User: A serine at the start of a helix, flanked by an aspartate and a run of nonpolar side chains, marks this site on a carrier domain-containing protein from Bradyrhizobium. What makes a 94-residue minibinder better against it?

Target: MPPNTGQTLALVYGCLDEINDLRPPEEAIEKRPDVLLVGEGGSLDSLALTMLILNLERQASKMSGKEISLLDGRELEDNLARFATPAALAELVDEAVGA

Starting binder: ESLAEKFFDVLEEIVEKLLKVVKDEELKKMVRYYLKFVKFDRKNGRLDVRRYYRSIIEFYRYIIKNEKLVEDGEEELEEMLEELEELFEEVMAQ

The predicted pose of the binder on its target:
Amino acid sequence: MPPNTGQTLALVYGCLDEINDLRPPEEAIEKRPDVLLVGEGGSLDSLALTMLILNLERQASKMSGKEISLLDGRELEDNLARFATPAALAELVDEAVGA
Amino acid sequence: ESLAEKFFDVLEEIVEKLLKVVKDEELKKMVRYYLKFVKFDRKNGRLDVRRYYRSIIEFYRYIIKNEKLVEDGEEELEEMLEELEELFEEVMAQ
Repeated sequence: MPPNTGQTLALVYGCLDEINDLRPPEEAIEKRPDVLLVGEGGSLDSLALTMLILNLERQASKMSGKEISLLDGRELEDNLARFATPAALAELVDEAVGA
Repeated sequence: ESLAEKFFDVLEEIVEKLLKVVKDEELKKMVRYYLKFVKFDRKNGRLDVRRYYRSIIEFYRYIIKNEKLVEDGEEELEEMLEELEELFEEVMAQ
């Protein structure tokens, strides 16, 4: 069983905290595994999503000792669901780290 | 071609120009990823002009806060942003 979902999810939440620090409290992204980040009704614009993904890549690279990319080598059209929620992102990070 | 499509034509030109003039590798990667999302939304018919206008202005401000652009690149970008603003206003007036 990968312990990754709990630990990596906490990493994602830490990255969301950095975004939330720059937002009014009423616009804060709820830290839940299923909150919608991207897509119809998603809470992140493309700039915030870009910043989130890059911060995740940085943290995952630091943790793993590898150079991690969440978007390079992936077709965005085939992978948008992977960015849609914190749970999906945590799984994507775990997959990239384990590759 | 609709006004929203024209807006996105200019938006993509701005982001492509940013990709060419930004030198810092971390900022350049941000521009690359932002462009991927712009193109993806556009391809899928999600032409949210208001949301993208706000985000590109915020992104430009972030970039110039973190990197001094060469004078000619900055001037050209600001002209393109003025064109984008005009298109934004036209879309909002519909």

Advisor: All the structures and binding outcomes here come from computation, and none from measurement. The binder starts with its second and third helices against the target. They cover that serine, Ser46, and a nonpolar patch including the target's Leu47, Ile53, Leu54, Leu71 and Leu76, with acidic residues around the rim.

User: The binder's Met30, on the second helix, rests against the target's Thr50, Met51 and Leu54. What does leucine in place of Met30 do?

Advisor: The mutant ranks far lower than the start, and no reliable bound arrangement emerges. A branched side chain may fit poorly where flexible methionine lies.

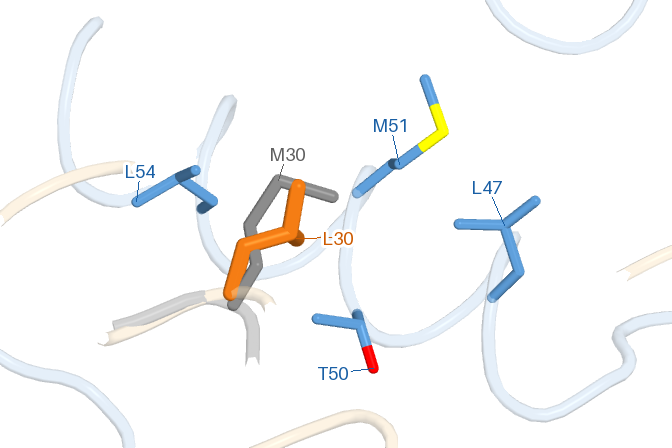
Leucine (orange) in place of Met30 (gray), with the target's Thr50, Met51 and Leu54 in blue. Here and below, any dashes link polar atoms that lie close in one sampled model; some don't hold up in repeat predictions, and the text doesn't count them.

User: The binder's Asp41 grazes the target's Ser46. How about serine in place of Asp41?

Advisor: Predicted affinity decreases sharply, and the binder cannot be placed with confidence. So faint an original contact does not explain the loss.

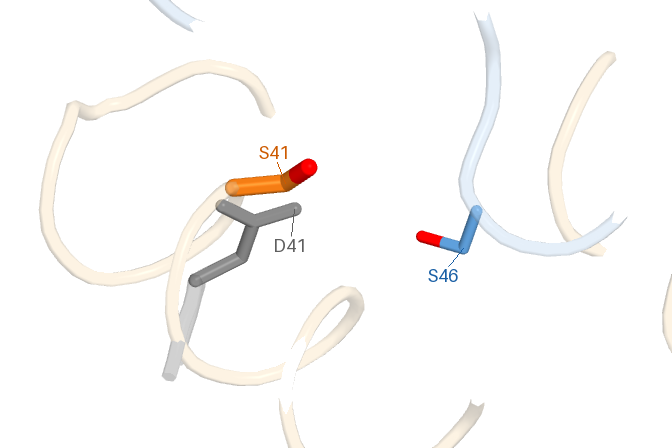
Serine in place of Asp41, beside the target's Ser46.

User: On the third helix, the binder's Tyr62 just reaches the target's Met51. What about phenylalanine in place of Tyr62?

Advisor: The ranking is essentially unchanged, so tyrosine stays. Phenylalanine makes no lasting target contact, which suggests that the hydroxyl contributes little.

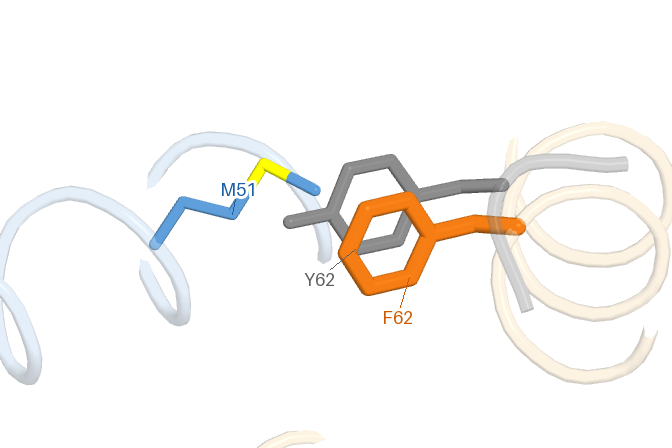
Phenylalanine in place of Tyr62, near the target's Met51.

User: The binder's Arg51 hydrogen-bonds to the backbone of the target's Gly42 and leans on its Asp45. What happens with serine in place of Arg51?

Advisor: This mutant ranks higher and becomes the running best. Serine only brushes the target's Asp45, and the hydrogen bond is gone, so the contacts do not account for the gain. Perhaps holding a long arginine still costs more than its interactions return.

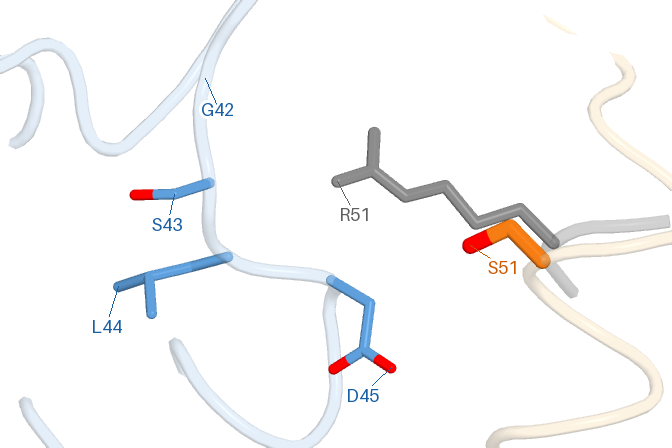
Serine in place of Arg51, with the target's Gly42 through Asp45.

User: The binder's Phe59 sits against the target's Leu47. How does leucine in place of Phe59 fare?

Advisor: Predicted affinity increases, and the edit is carried forward with Ser51. Leucine keeps that contact. Elsewhere, the binder's Phe37 reaches the target's Leu80, while the binder's Lys43 loses its salt bridge to the target's Glu77. A smaller nonpolar side chain may let the helices settle more comfortably.

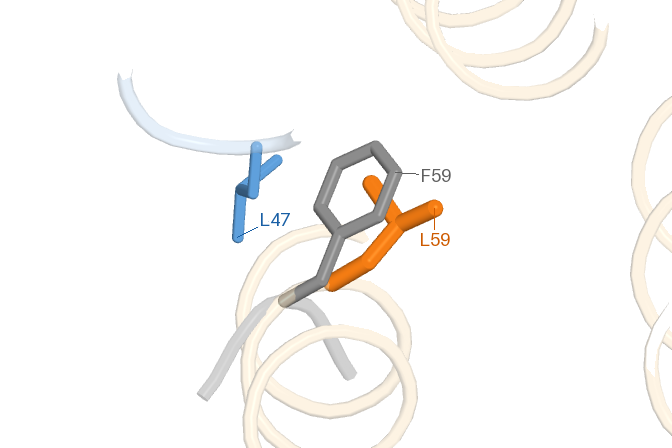
Leucine in place of Phe59, beside the target's Leu47.

User: The binder's Ser55 lightly touches the target's Asp45 and Leu47. What follows from threonine in place of Ser55?

Advisor: The edit is computed to be unfavorable and is dropped. Threonine presses more closely on both residues and salt bridges form elsewhere, but the binder's Phe37 and Glu58 part from the target's Leu80 and Leu47, respectively. The added methyl group may nudge the binder out of position.

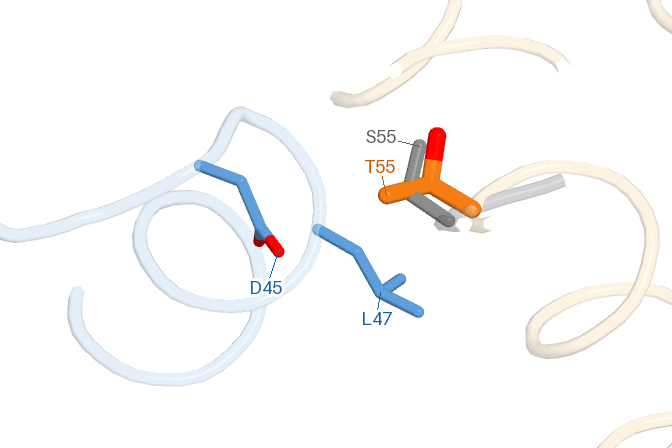
Threonine in place of Ser55, with the target's Asp45 and Leu47.

User: On the second helix, the binder's Phe40 lies against Leu76, Glu77 and Leu80 in a target loop. What about histidine in place of Phe40?

Advisor: The mutant ranks higher, making it the new running best. Histidine contacts the target's Leu76, Asp78 and Leu80 and hydrogen-bonds to the backbone of its Glu77 and Asp78. The binder's Asn44 and Arg46 also engage that aspartate, though its Phe37 leaves the target's Ser46. A compact ring bearing nitrogens probably suits a loop that offers both leucines and exposed backbone.

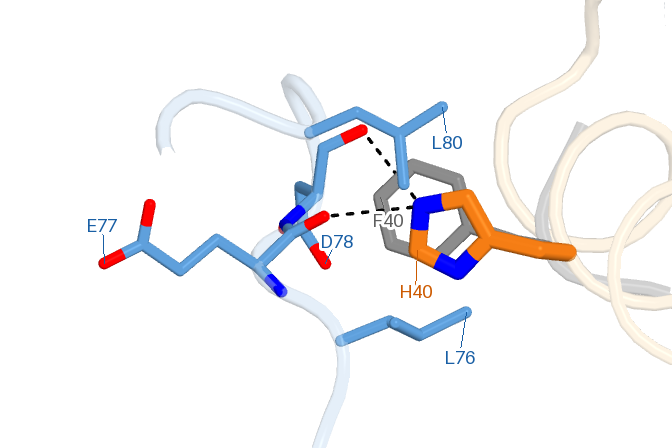
Histidine in place of Phe40, with the target's Leu76, Glu77, Asp78 and Leu80.

User: The binder's Glu58, on the third helix, rests on the target's Leu47. What does aspartate in place of Glu58 do?

Advisor: Predicted affinity decreases greatly. Aspartate scarcely reaches that leucine, and the binder's His40 loses its hydrogen bond to the target's Glu77 backbone. Since the charge is the same, glutamate's extra length or greater preference for helices is probably what matters.

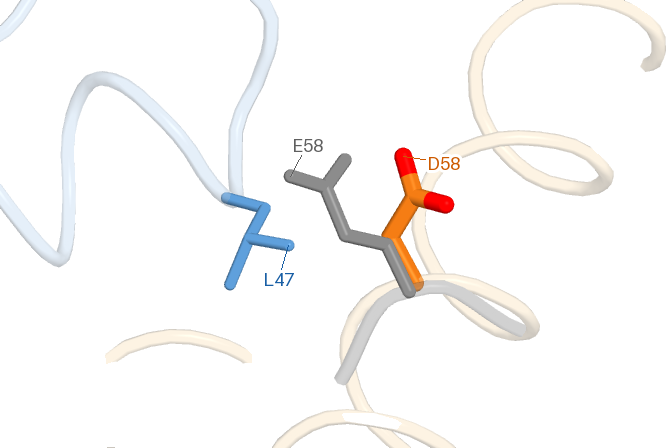
Aspartate in place of Glu58, near the target's Leu47.

User: In the running best, Met30 touches the target's Met51 and Leu54. How does isoleucine in place of Met30 compare?

Advisor: It ranks far lower. Isoleucine meets the same residues, but farther along the helix the binder's His40 and Asn44 lose contacts with the target loop. As with leucine, branching may interfere with how the helix sits.

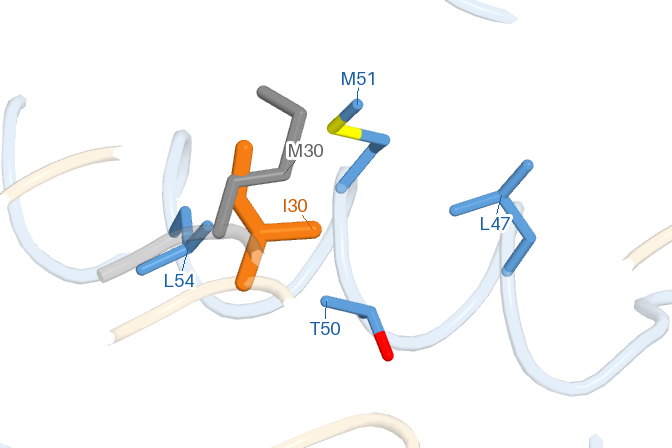
Isoleucine in place of Met30, with the target's Leu47, Thr50, Met51 and Leu54.

User: The binder's Tyr52 lies against the target's Ser46 and hydrogen-bonds to it. What happens with tryptophan in place of Tyr52?

Advisor: That is computed to be strongly unfavorable. Tryptophan still touches the serine but makes no hydrogen bond, and the binder's Arg46 and Glu58 lose target contacts too. Tyrosine's hydroxyl seems to be positioned in a way the bulkier ring cannot copy.

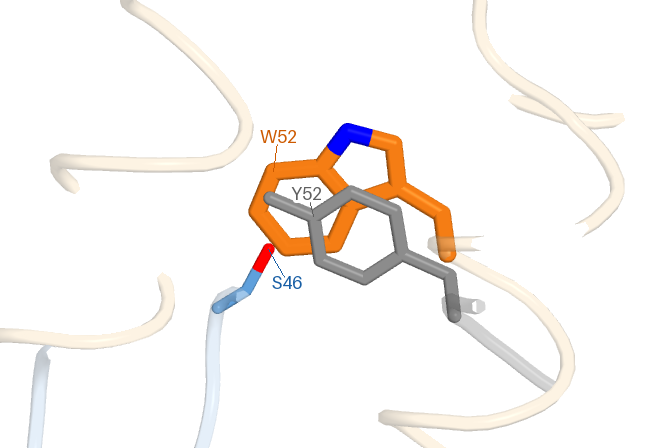
Tryptophan in place of Tyr52, beside the target's Ser46.

User: The binder's Tyr33 contacts the target's Ile53, Leu54, Glu57, Leu71 and Asp72, with hydrogen bonds to its Glu57 and Ser69. What about phenylalanine in place of Tyr33?

Advisor: A large decrease in predicted affinity follows. The hydrogen bonds vanish, and the ring shifts to lie among the target's Thr50, Ile53, Leu71, Leu76 and Phe83. Meanwhile, the binder's Phe37 loses the target's Ile53 and Leu71. The hydroxyl likely anchors the ring at the polar rim, keeping it out of its neighbor's space.

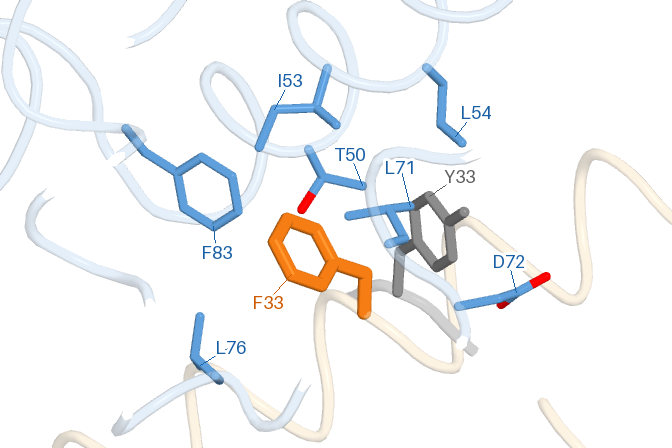
Phenylalanine in place of Tyr33, with the target's Thr50, Ile53, Leu71, Leu76 and Phe83.

User: The binder's Phe37 sits among the target's Leu49, Ile53, Leu71, Leu76 and Leu80. How does serine in place of Phe37 fare?

Advisor: The mutant ranks far lower, with no dependable model of the complex. A small polar side chain presumably leaves this nonpolar pocket unfilled.

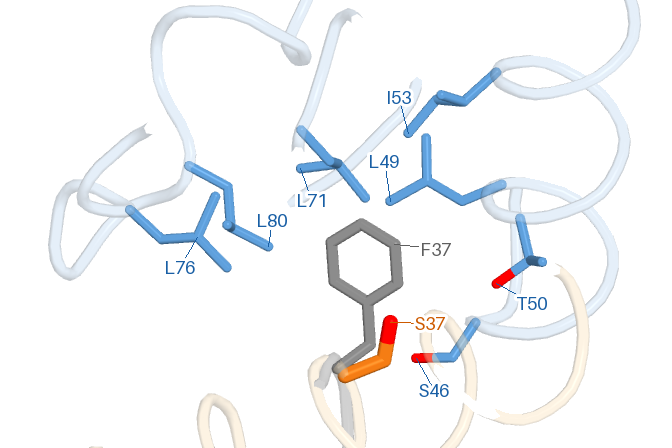
Serine in place of Phe37, overlaid on the earlier pose with the target's Leu49, Ile53, Leu71, Leu76 and Leu80.

User: The binder's His40 touches the target's Leu76, Asp78 and Leu80 and bonds to that loop's backbone. What does tyrosine in place of His40 do?

Advisor: Predicted affinity decreases steeply. Tyrosine contacts the target's Leu76, Glu77 and Leu80, as phenylalanine does, but lacks the backbone hydrogen bonds. The binder's Asn44 and Arg46 also release the target's Asp78. Histidine's size and nitrogen placement appear to matter more than simply having a polar ring.

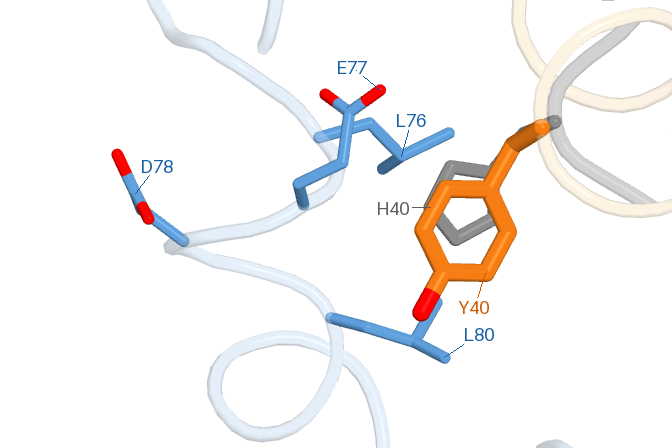
Tyrosine in place of His40, with the target's Leu76, Glu77, Asp78 and Leu80.

User: The binder's Tyr34 covers the target's Ser46 and Leu47. How about leucine in place of Tyr34?

Advisor: The edit is computed to be highly unfavorable. Leucine retains only the serine contact, and the binder's His40 and Asn44 lose contacts with the target loop. The ring's reach to the target's Leu47 may help orient the whole helix.

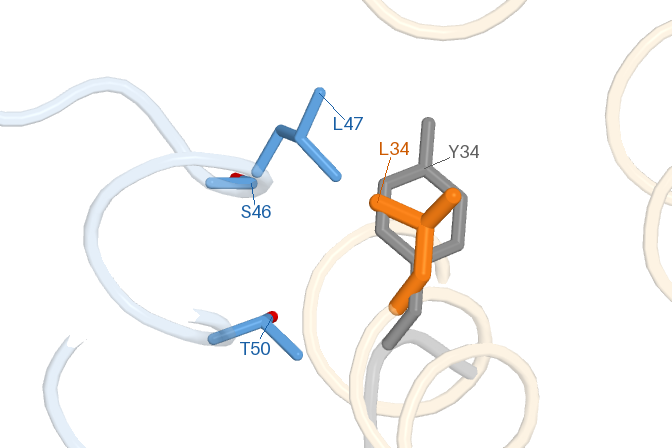
Leucine in place of Tyr34, with the target's Ser46, Leu47 and Thr50.

User: Returning to the binder's ring amid the target's Ile53 and surrounding leucines, what happens with leucine in place of Phe37?

Advisor: It ranks far below the running best, and its placement on the target is uncertain. Nonpolar character alone seems insufficient, so the pocket probably needs the volume and flat shape of the ring.

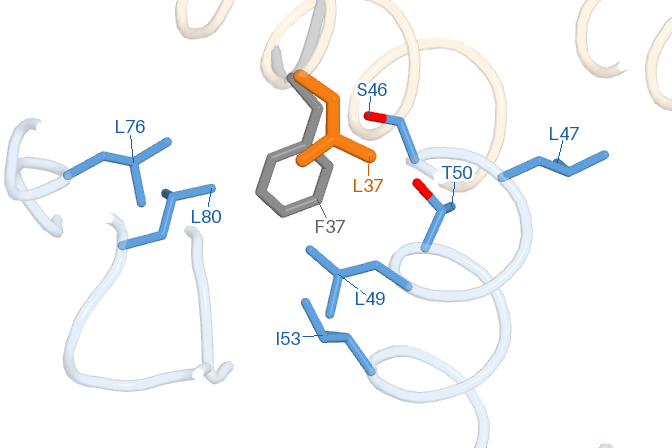
Leucine in place of Phe37, overlaid on the earlier pose with the target's Leu49, Ile53, Leu76 and Leu80.

User: The binder's own Leu47 lies in a loop and has no consistent target contact. What about phenylalanine in place of Leu47?

Advisor: Predicted affinity stays about level, and leucine is retained. Phenylalanine also makes no regular contact with the target, which likely explains the indifference.

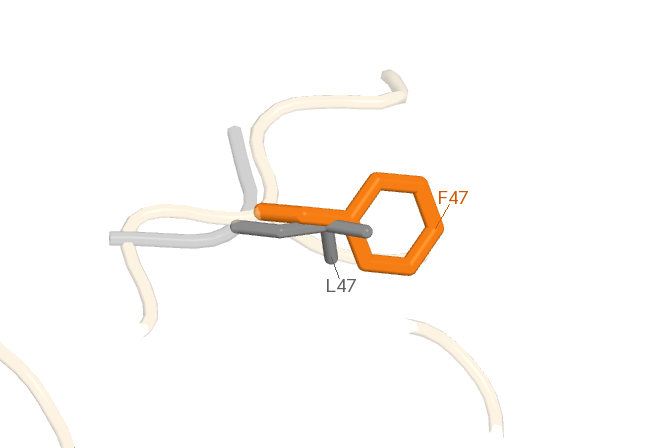
Phenylalanine in place of the binder's Leu47, with no target residue near enough to draw.

User: And lysine in place of Phe37, where the binder's ring meets the target's Leu49, Ile53 and loop leucines?

Advisor: The mutant ranks far lower and yields no trustworthy bound structure. Burying a charge among leucines is generally costly, and lysine, like serine and leucine, presumably cannot fill the space the ring occupies.

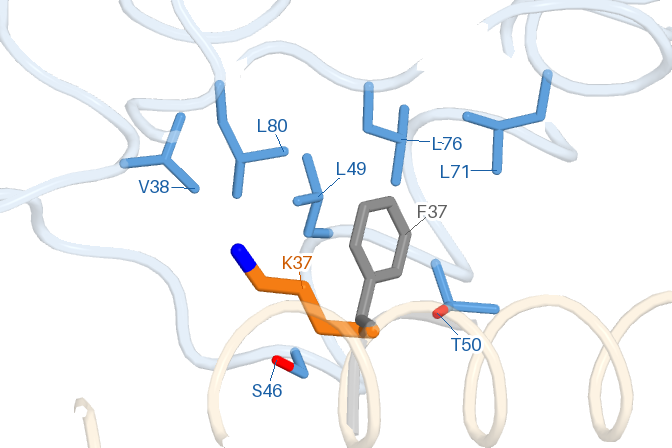
Lysine in place of Phe37, overlaid on the earlier pose with the target's Leu49, Leu71, Leu76 and Leu80.

User: Which design is best overall?

Advisor: It combines serine in place of Arg51, leucine in place of Phe59 and histidine in place of Phe40. It ranks far higher than the start, and its interface is predicted with confidence.

Final binder: ESLAEKFFDVLEEIVEKLLKVVKDEELKKMVRYYLKFVKHDRKNGRLDVRSYYRSIIELYRYIIKNEKLVEDGEEELEEMLEELEELFEEVMAQ

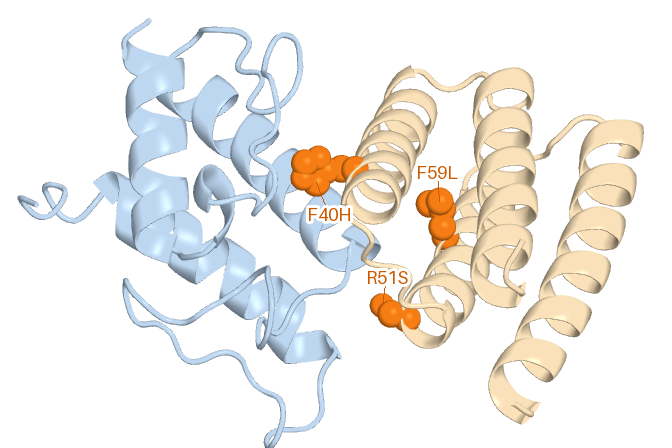
The final complex, with the target pale blue, the binder pale orange, and the binder's edited His40, Ser51 and Leu59 as orange spheres.

User: What does this target want from a binder?

Advisor: The predictions favor an interface carried mainly by the binder's second helix. Phe37 fills the target's nonpolar pocket, Tyr33 offers a hydroxyl to the target's Glu57 and Ser69, and His40 bonds to the target loop's backbone. Beside them, the binder does best with unbranched Met30 and aromatic Tyr34.

On the binder's third helix, the predictions favor Tyr52 for its hydrogen bond to the target's Ser46, Glu58 and Leu59 against the target's Leu47, and small serines at positions 51 and 55 near the target's Asp45.

They disfavor smaller or charged replacements for the binder's Phe37, branching at its positions 30 and 55, larger rings at 40 and 52, and shorter side chains at 34 and 58. The binder's Asp41 is also best kept, although its contacts do not show why.